The starting design was a 113-residue nanobody that sat against a mostly helical face of methionine synthase, using all three CDRs and a little of its framework.

Target sequence (possibly a single domain of the enzyme): MADLQALADAVIKGDQKTAVDLTKSALEEGTGPGKVLEEGLIAGMNVIGTRFKANEVYIPEVLISARAMKMAMEILEPKLVEAGVEPIGKAIIGTVQGDLHDIGKNLVMMMLKGAGFNVIDLGVDVSPEKFVEQAKENGAQIVGLSALLTTTMPAMEKSVKALKDAGLDAKVIVGGAPVTQGYADKIGADGYSPDAASAVDLAKSLV

Starting nanobody: EVQLVESGGGVVQPGGSLRLSCVASRITSNLYFMAWYRQTPGNQRDWLATIVLPTYTDYADSVKGRFTVSRDNAKNTVYLQMNSLRPEDTALYYCRDDFGDYWGQGTLVTVSS

Predicted starting complex, target first:
């Protein structure tokens, strides 16, 4: 109990070394890896996500906390596999073809990982065909599409259409500054999020 | 793909200065969440400094006040200015893209009298 709160605090502060050291100590003391994940790492990231949504912290703080969690996860992940602890969902994420903006995508990726998703980053300038291929190959439950330019929104529409035409079970969510709920509905996306914290809530609801 | 190349390492006397550079490939360079680390033999890589767009910087206590991280957007390059160098700063220095988990190859800094 006390060690896992200290671990959550280390994640909140973005203290990579302490987060790693406390994760190792918890495992050495026999704490279940699923409990370390939930009560330490995810708990800390949930505090940061809430503060970010409330404008109490900003992008740098979120990224630095997510980095601390990532470093701890490198220690914890093999133990999670041994214990059969599953992620809450599997997602792929990318910025649509012709669009090279990735800060928002990367923030969404880090927050999804912080919430317990297994996330595969396809990068930027991702073709409709690559979204379909990677969704199939990875068994994705969530496909996240980002666009920051109004001129690349047609590429988003093409990608949503390709994913739906492929008959996949994956749910397609869309976001980015020019994207609206109305547009998401028009192109047949399964959901829209206006910000990274909302993207996490949306992804959880669809898995 | 992001490829990172560090340079600027070398041999310097205690109290000296060096400026390390980290150049990202032009194709997918994202220098908005970058960090510098160092490693001595037999030890883990130690975090030194972070730079986040647009202007956020943060430093480990061991280097605060002596090292400065900066970015030149026109050159797609991140720098680590190291001043007042000490023998214990001797290490292999890495830059890292903390979003993409990409590391450079490292550049060796040796501080010796």
């Amino acid at each position: 109990m006390a060690d896992l709160q200290a671990l959550a605090d280390a994640v909140i502060k973005g203290d990579q070394k302490t987060a790693v050291d406390l994760t190792k100590s918890a495992l050495e003391e026999g704490t279940g890896p699923g409990k370390v994940l939930e009560e330490g790492l995810i708990a800390g990231m949930n505090v940061i996500g809430t503060r970010f949504k409330a404008n109490e912290v900003y992008i740098p703080e979120v990224l630095i906390s997510a980095r601390a969690m990532k470093m701890a996860m490198e220690i914890l992940e093999p133990k999670l596999v041994e214990a059969g602890v599953e992620p809450i969902g599997k997602a792929i994420i990318g910025t649509v073809q012709g669009d090279l903006h990735d800060i928002g995508k990367n923030l969404v990726m880090m927050m999804l990982k912080g919430a317990g998703f297994n996330v595969i980053d396809l990068g930027v300038d991702v073709s409709p065909e690559k979204f379909v291929e990677q969704a199939k190959e990875n068994g994705a439950q969530i496909v996240g599409l980002s666009a920051l330019l109004t001129t690349t929104m047609p590429a988003m529409e093409k990608s949503v259409k390709a994913l739906k035409d492929a008959g996949l079970d994956a749910k397609v969510i869309v976001g980015g500054a020019p994207v609206t709920q109305g547009y998401a509905d028009k192109i047949g996306a399964d959901g829209y999020s206006p910000d990274a914290a909302s993207a996490v809530d949306l992804a959880k609801s669809l898995v | 793909e992001v490829q990172l190349v560090e340079s600027g390492g070398g041999v310097v006397q205690p109290g000296g200065s060096l400026r390390l550079s980290c150049v990202a490939s032009r194709i997918t360079s994202n220098l908005y969440f970058m960090a510098w680390y160092r490693q001595t033999p037999g030890n883990q890589r130690d975090w030194l400094a972070t730079i986040v767009l647009p202007t956020y910087t943060d430093y480990a206590d061991s280097v605060k006040g002596r090292f400065t991280v900066s970015r030149d957007n026109a050159k797609n390059t991140v720098y680590l200015q190291m001043n007042s160098l000490r023998p214990e700063d001797t290490a292999l220095y890495y830059c890292r893209d903390d979003f993409g988990d990409y590391w450079g190859q490292g550049t060796l800094v040796t501080v010796s009298s």

Residues are numbered sequentially along each chain, not by an antibody scheme. All structures here were modeled, so every effect on binding is a prediction rather than a measurement.

The nanobody's Phe33, Val52, Tyr56 and Phe99 covered a nonpolar patch formed by target Pro60, Leu63, Ile64 and Met110. Its Thr50 and Asp98 engaged target Arg67, while Asn30 and Tyr32 reached the region around target Asp102, and framework Trp47 rested on target Gln16. Each trial was compared with the working design, meaning the best one so far.

Trial 1 combined Y32F in CDR1 with T50L in CDR2. Tyr32 had contacted target Asp102, Ile103 and Asn106, hydrogen bonding to the last, and Thr50 had hydrogen bonded to target Arg67. Predicted binding was much weaker, and the complex could not be modeled reliably. Both mutations removed a hydroxyl beside a polar partner, but their effects could not be separated.

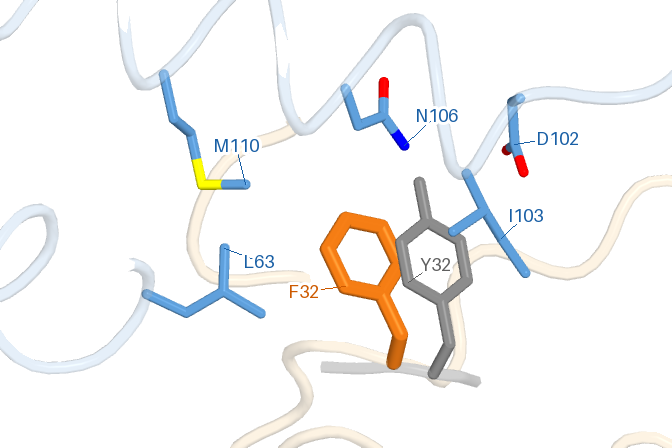
Y32F near target Asp102, Ile103 and Asn106, with the old side chain gray, the new one orange and target residues blue. Only one of the repeated predictions is pictured each time, with dashes for its possible hydrogen bonds; the text follows the consensus of the predictions, so the two can differ.

Trial 2 made Y56L in CDR2, where the tyrosine lay against target Pro60 and Ile64. The variant was a poorer predicted binder. Leucine reached both of the same residues, and the nanobody's Val52 gained contact with Ile64, so the contacts alone did not explain the drop. A broad ring may simply cover this surface better.

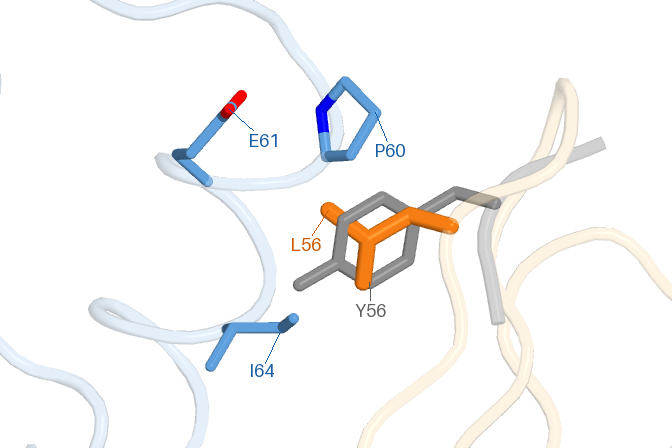
Y56L beside target Pro60, Glu61 and Ile64.

Trial 3 paired N30Q and Y32L in CDR1, changing the asparagine that hydrogen bonded to target Asp102 and the tyrosine spanning Asp102, Ile103 and Asn106. The calculation strongly disfavored the pair and gave no dependable placement for the nanobody. The longer amide, the missing ring or both could have been responsible.

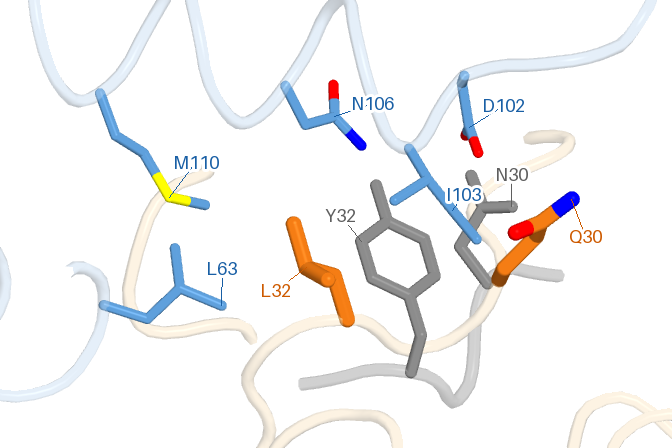
N30Q and Y32L with target Asp102, Ile103 and Asn106.

In trial 4, D98Q replaced the CDR3 aspartate that lay against target Arg67 and formed a salt bridge with it. Predicted binding was sharply reduced, leaving no trustworthy binding mode. Glutamine can hydrogen bond, but it is longer and neutral, which suggested that Arg67 needed a short, charged partner.

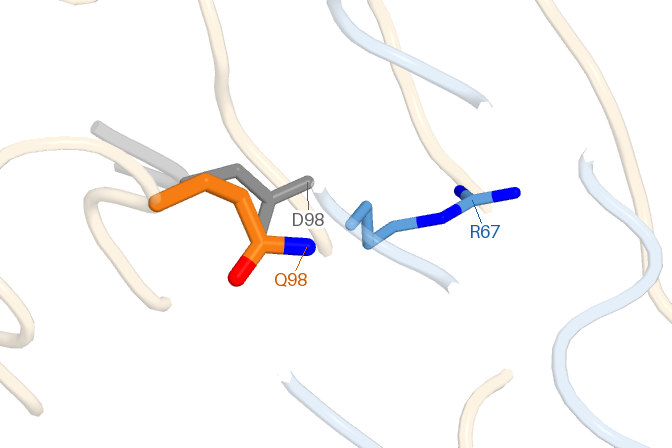
D98Q next to target Arg67.

Trial 5 tested F33L in CDR1, at a ring that touched target Leu63, Ile64 and Arg67. This was predicted to diminish binding greatly, and the nanobody's position became uncertain. Leucine is also hydrophobic, but it probably lacked the size and flat face to span two aliphatic side chains and an arginine.

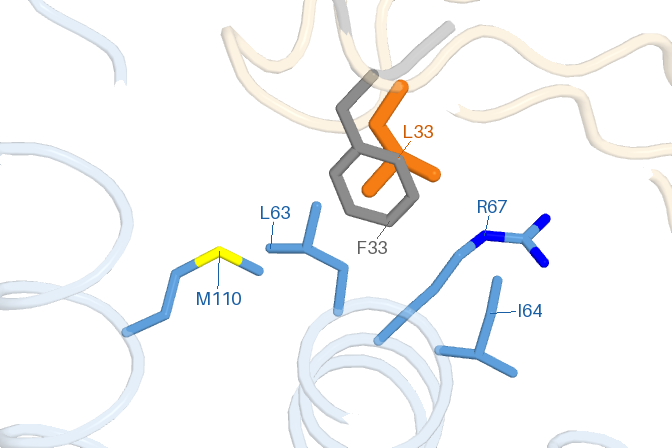
F33L among target Leu63, Ile64, Arg67 and Met110.

Trial 6 put Y32F together with F33L, altering neighbors that covered the target's Asp102 to Asn106 stretch and its Leu63, Ile64 and Arg67. The result was a far poorer predicted binder with no reliable docked structure. F33L had done as much alone, so this said little about Y32F.

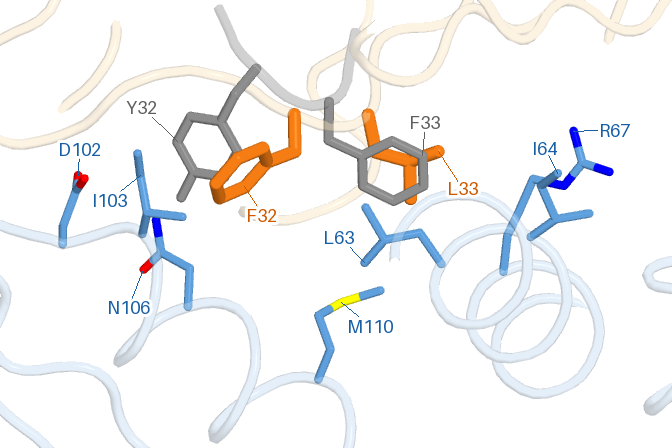
Y32F and F33L with target Leu63, Ile64, Arg67, Asp102, Ile103 and Asn106.

Trial 7 introduced R96P at the base of CDR3, where the arginine's positive charge sat close to that of target Lys70. Predicted binding fell steeply. Proline made no lasting contact with the target, and although the nanobody's Phe99 picked up Lys70, it lost Asn106, while Asp98 lost its contact and salt bridge with Arg67. Proline restricts the backbone and lacks an amide hydrogen, so it likely distorted the loop at a cost exceeding any relief of repulsion.

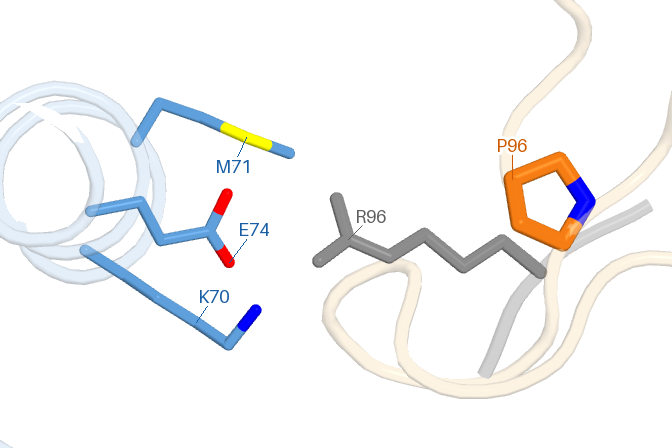
R96P near target Lys70, Met71 and Glu74.

Trial 8 enlarged a CDR3 ring with F99W, where phenylalanine contacted target Leu63, Asn106 and Met110. Predicted binding was weaker. Tryptophan kept all three partners, added Met109 and made a backbone hydrogen bond to Lys70. Those contacts did not account for the outcome, though the larger ring may have fitted less comfortably.

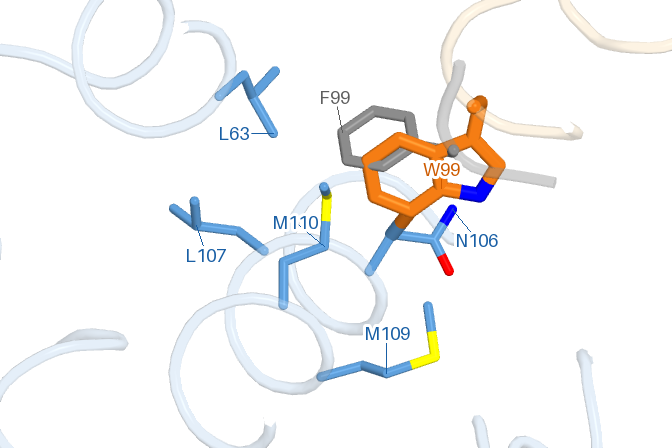
F99W with target Leu63, Asn106, Met109 and Met110.

In trial 9, D101Y changed a CDR3 aspartate that touched target Lys70 but also sat near the like-charged Glu74. The mutation was heavily disfavored by the calculation, which found no convincing arrangement of the two proteins. Attraction to Lys70 may have mattered more than repulsion from Glu74, or the ring may have been too bulky.

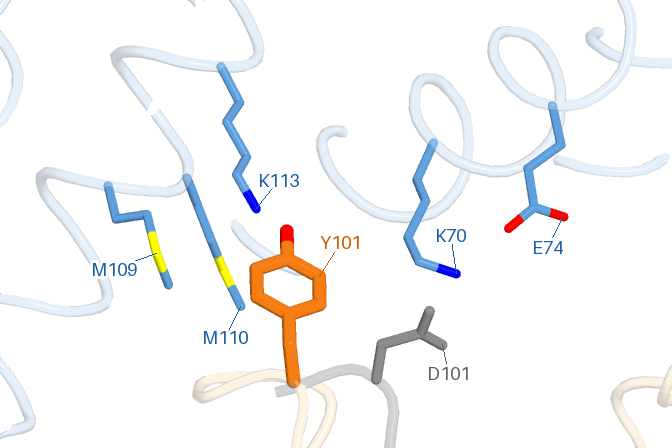
D101Y near target Lys70, Glu74 and Lys113.

Trial 10 made N30S, shortening the CDR1 residue that hydrogen bonded to target Asp102. Predicted binding improved, and N30S entered the working design. Serine only grazed Asp102 and Ile103, while the nanobody's Tyr32 gained contact with target Ile59 and gave up its hydrogen bond to Asn106. A smaller residue may have let CDR1 settle better against nonpolar surface. Neither of the original hydrogen bonds appeared essential.

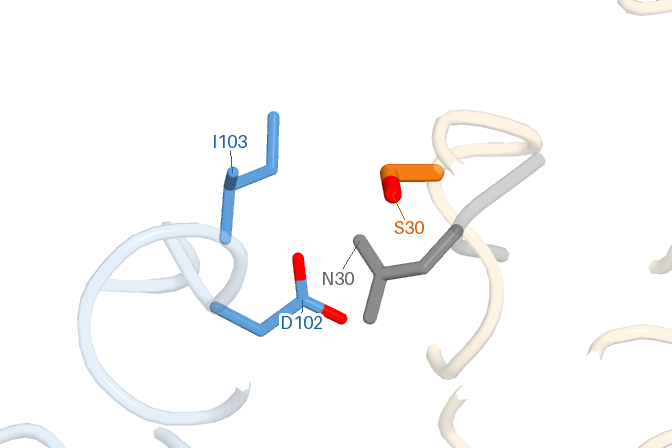
N30S beside target Asp102 and Ile103.

Trial 11 combined V52I in CDR2 with G100R in CDR3. Val52 had rested on target Pro60, and Gly100 had no consistent partner. This variant was a better predicted binder, and both mutations were carried forward with N30S. Isoleucine reached Leu63 as well as Pro60, and arginine formed a salt bridge with target Asp102, although a backbone hydrogen bond from the nanobody's Phe99 to Lys70 was lost. Fuller hydrophobic contact and the new charge pair were both plausible contributors, but neither was tested alone.

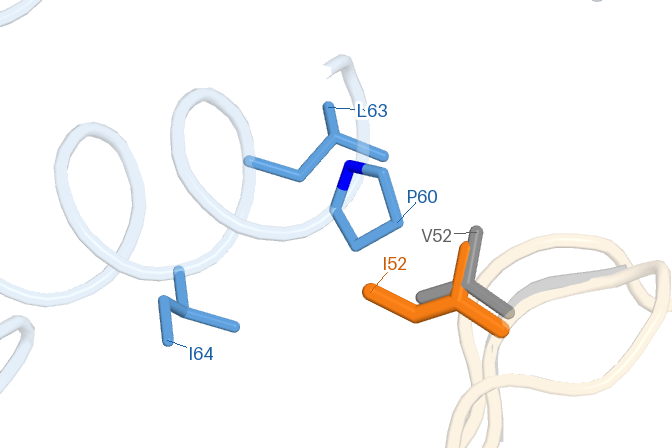
V52I with target Pro60, Leu63 and Ile64.

Trial 12 made F33G and the reversion I52V. Phe33 had covered target Leu63, Ile64 and Arg67, and Ile52 had touched Pro60 and Leu63. Predicted binding was greatly reduced. Glycine offered no sustained contact, and valine now met Leu63 and Ile64. The nanobody's Ser29 gained target Ile103, but Tyr56 left Pro60, and hydrogen bonds from Tyr37 to Gln16 and from the Asp98 backbone to Lys70 disappeared. Since valine had served in earlier designs, the missing ring was the likelier cause.

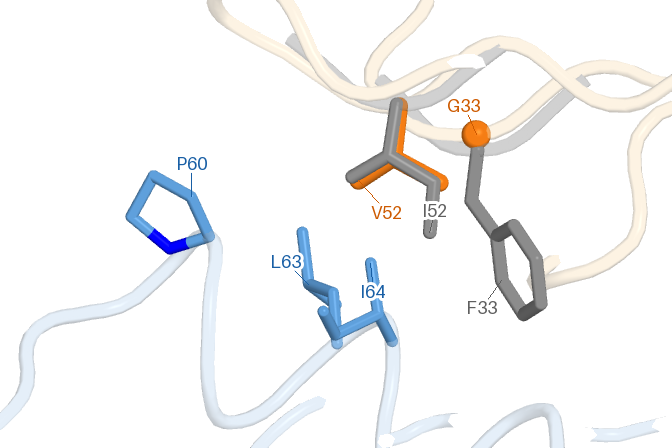
F33G and I52V near target Pro60, Leu63 and Ile64, with the old binder laid onto the new pose.

Trial 13 joined I52V to Y56N, changing two CDR2 residues that shared target Pro60, with Ile52 also on Leu63. Together they were predicted to diminish binding substantially. Both replacements still touched Pro60, but valine traded Leu63 for Ile64. The nanobody's Thr50 pressed closer to Arg67, while its Asp98 backbone and Asp101 lost their contacts with Lys70. Shrinking both side chains probably left the nonpolar patch poorly covered.

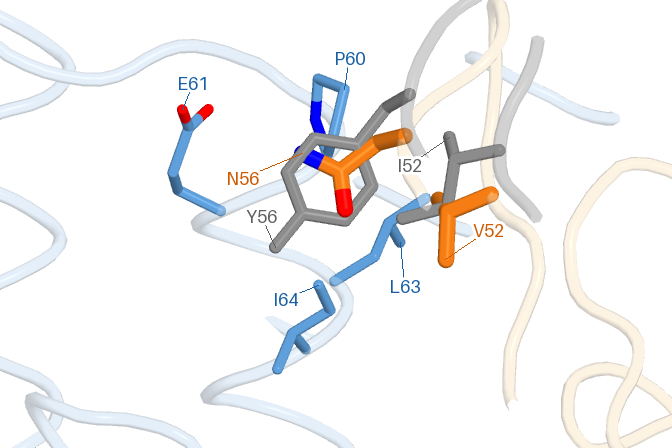
I52V and Y56N with target Pro60, Glu61, Leu63 and Ile64.

Trial 14 placed D98Y at the aspartate that paired with target Arg67 and, through its backbone, hydrogen bonded to Lys70. It yielded a much poorer predicted binder whose orientation could not be established. Tyrosine can stack against arginine but, like glutamine, cannot supply a salt bridge, again pointing to the value of the charge.

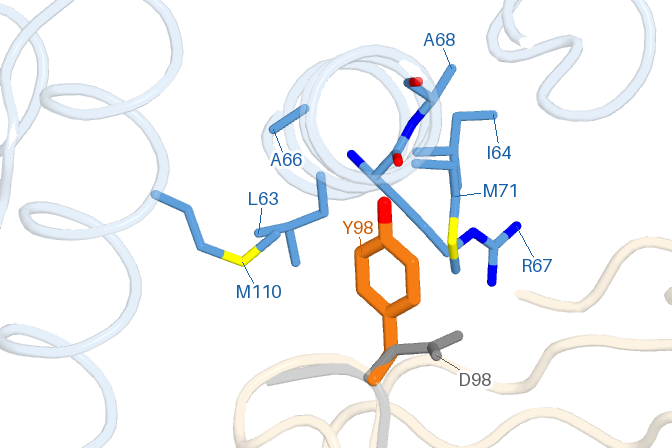
D98Y near target Leu63, Arg67 and Met71, with the variant laid onto the earlier design's pose.

In trial 15, I52W replaced the isoleucine sitting on target Pro60 and Leu63. Predicted binding was far weaker, and no credible complex emerged. This site had accepted valine and isoleucine, so the indole was probably too large for it.

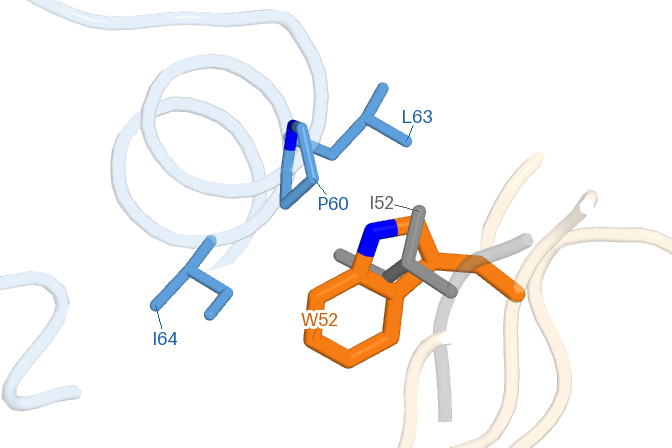
I52W beside target Pro60, Leu63 and Ile64.

Trial 16 changed adjacent CDR3 residues with D98S and F99L. Asp98 had engaged target Arg67 and Lys70, and Phe99 had contacted Leu63, Ile103, Asn106 and Met110. The calculation strongly disfavored this variant and left its placement unresolved. Losing the charge could have sufficed, given the other results at position 98, so leucine's own effect remained unknown.

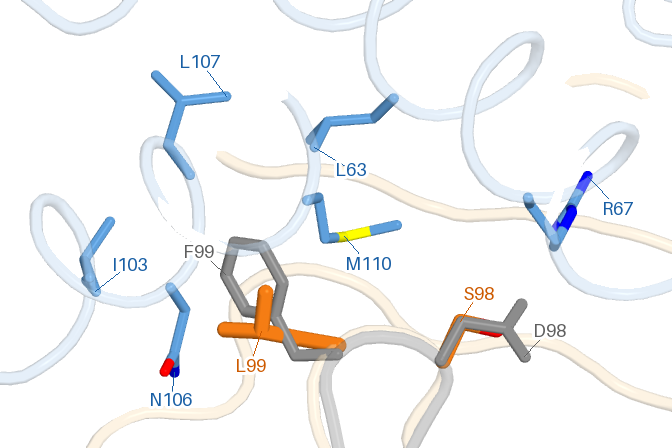
D98S and F99L near target Leu63, Arg67, Asn106 and Met110, with the variant laid onto the earlier design's pose.

Trial 17 combined Y56L with R100T, replacing the tyrosine on target Pro60 and the arginine paired with Asp102. Predicted binding dropped markedly. Leucine touched Pro60 and Ile64, whereas threonine only brushed target Asp121. Target Arg67 switched its salt bridge from the nanobody's Asp98 to Asp58, Ser30 gained Ile103, and Tyr37 lost its hydrogen bond to Gln16. Y56L had already been unfavorable alone, and removing the Asp102 pairing may have compounded it.

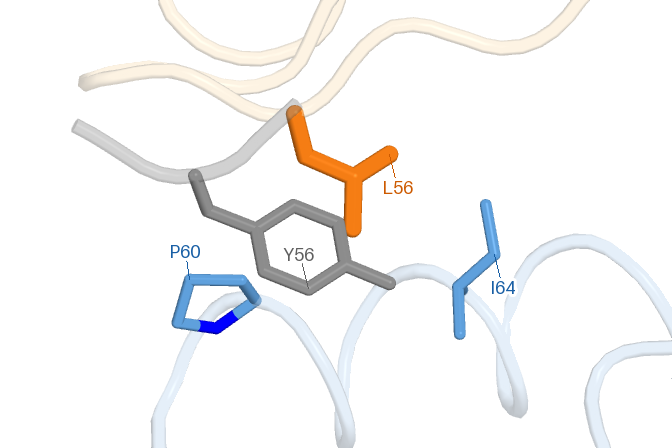
Y56L beside target Pro60 and Ile64.

The best design overall came from trial 11 and carried N30S, V52I and G100R. It was a far better predicted binder than the start, though confidence in its modeled interface was only moderate.

Final nanobody: EVQLVESGGGVVQPGGSLRLSCVASRITSSLYFMAWYRQTPGNQRDWLATIILPTYTDYADSVKGRFTVSRDNAKNTVYLQMNSLRPEDTALYYCRDDFRDYWGQGTLVTVSS

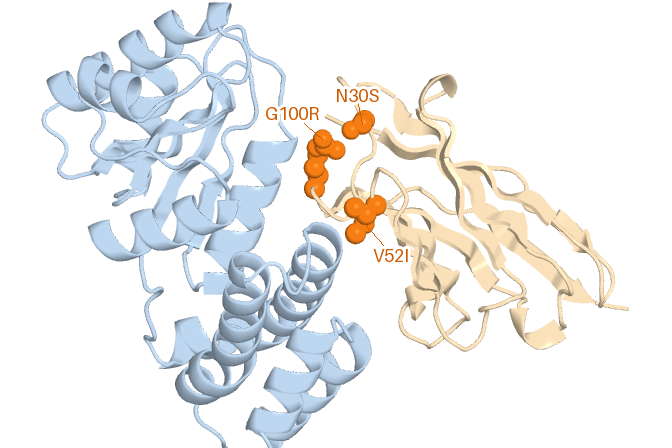
The whole final complex, with the target pale blue, the binder pale orange and side chains differing from the start as orange spheres.

The predictions favored a binder that covered the target's nonpolar patch with closely sized side chains. That meant phenylalanine at nanobody position 33 over Leu63, Ile64 and Arg67, phenylalanine at 99 against Leu63, Ile103, Asn106 and Met110, and tyrosine at 56 on Pro60. Position 52 suited a branched aliphatic residue, and position 30 a small serine. Tyr32 and Thr50 stayed in place but were never changed alone, and framework Tyr37 and Trp47, which met target Gln16, went untested.

Around that patch, the calculations favored complementary charges: the nanobody's Asp98 for target Arg67 above all, Asp101 for Lys70 and, on less direct evidence, Arg100 for Asp102. They argued against neutral replacements for either aspartate, smaller residues at 33 or 56, tryptophan at 52 or 99, and proline at 96. Neither adding contacts nor removing a nearby like charge was enough by itself to improve predicted binding.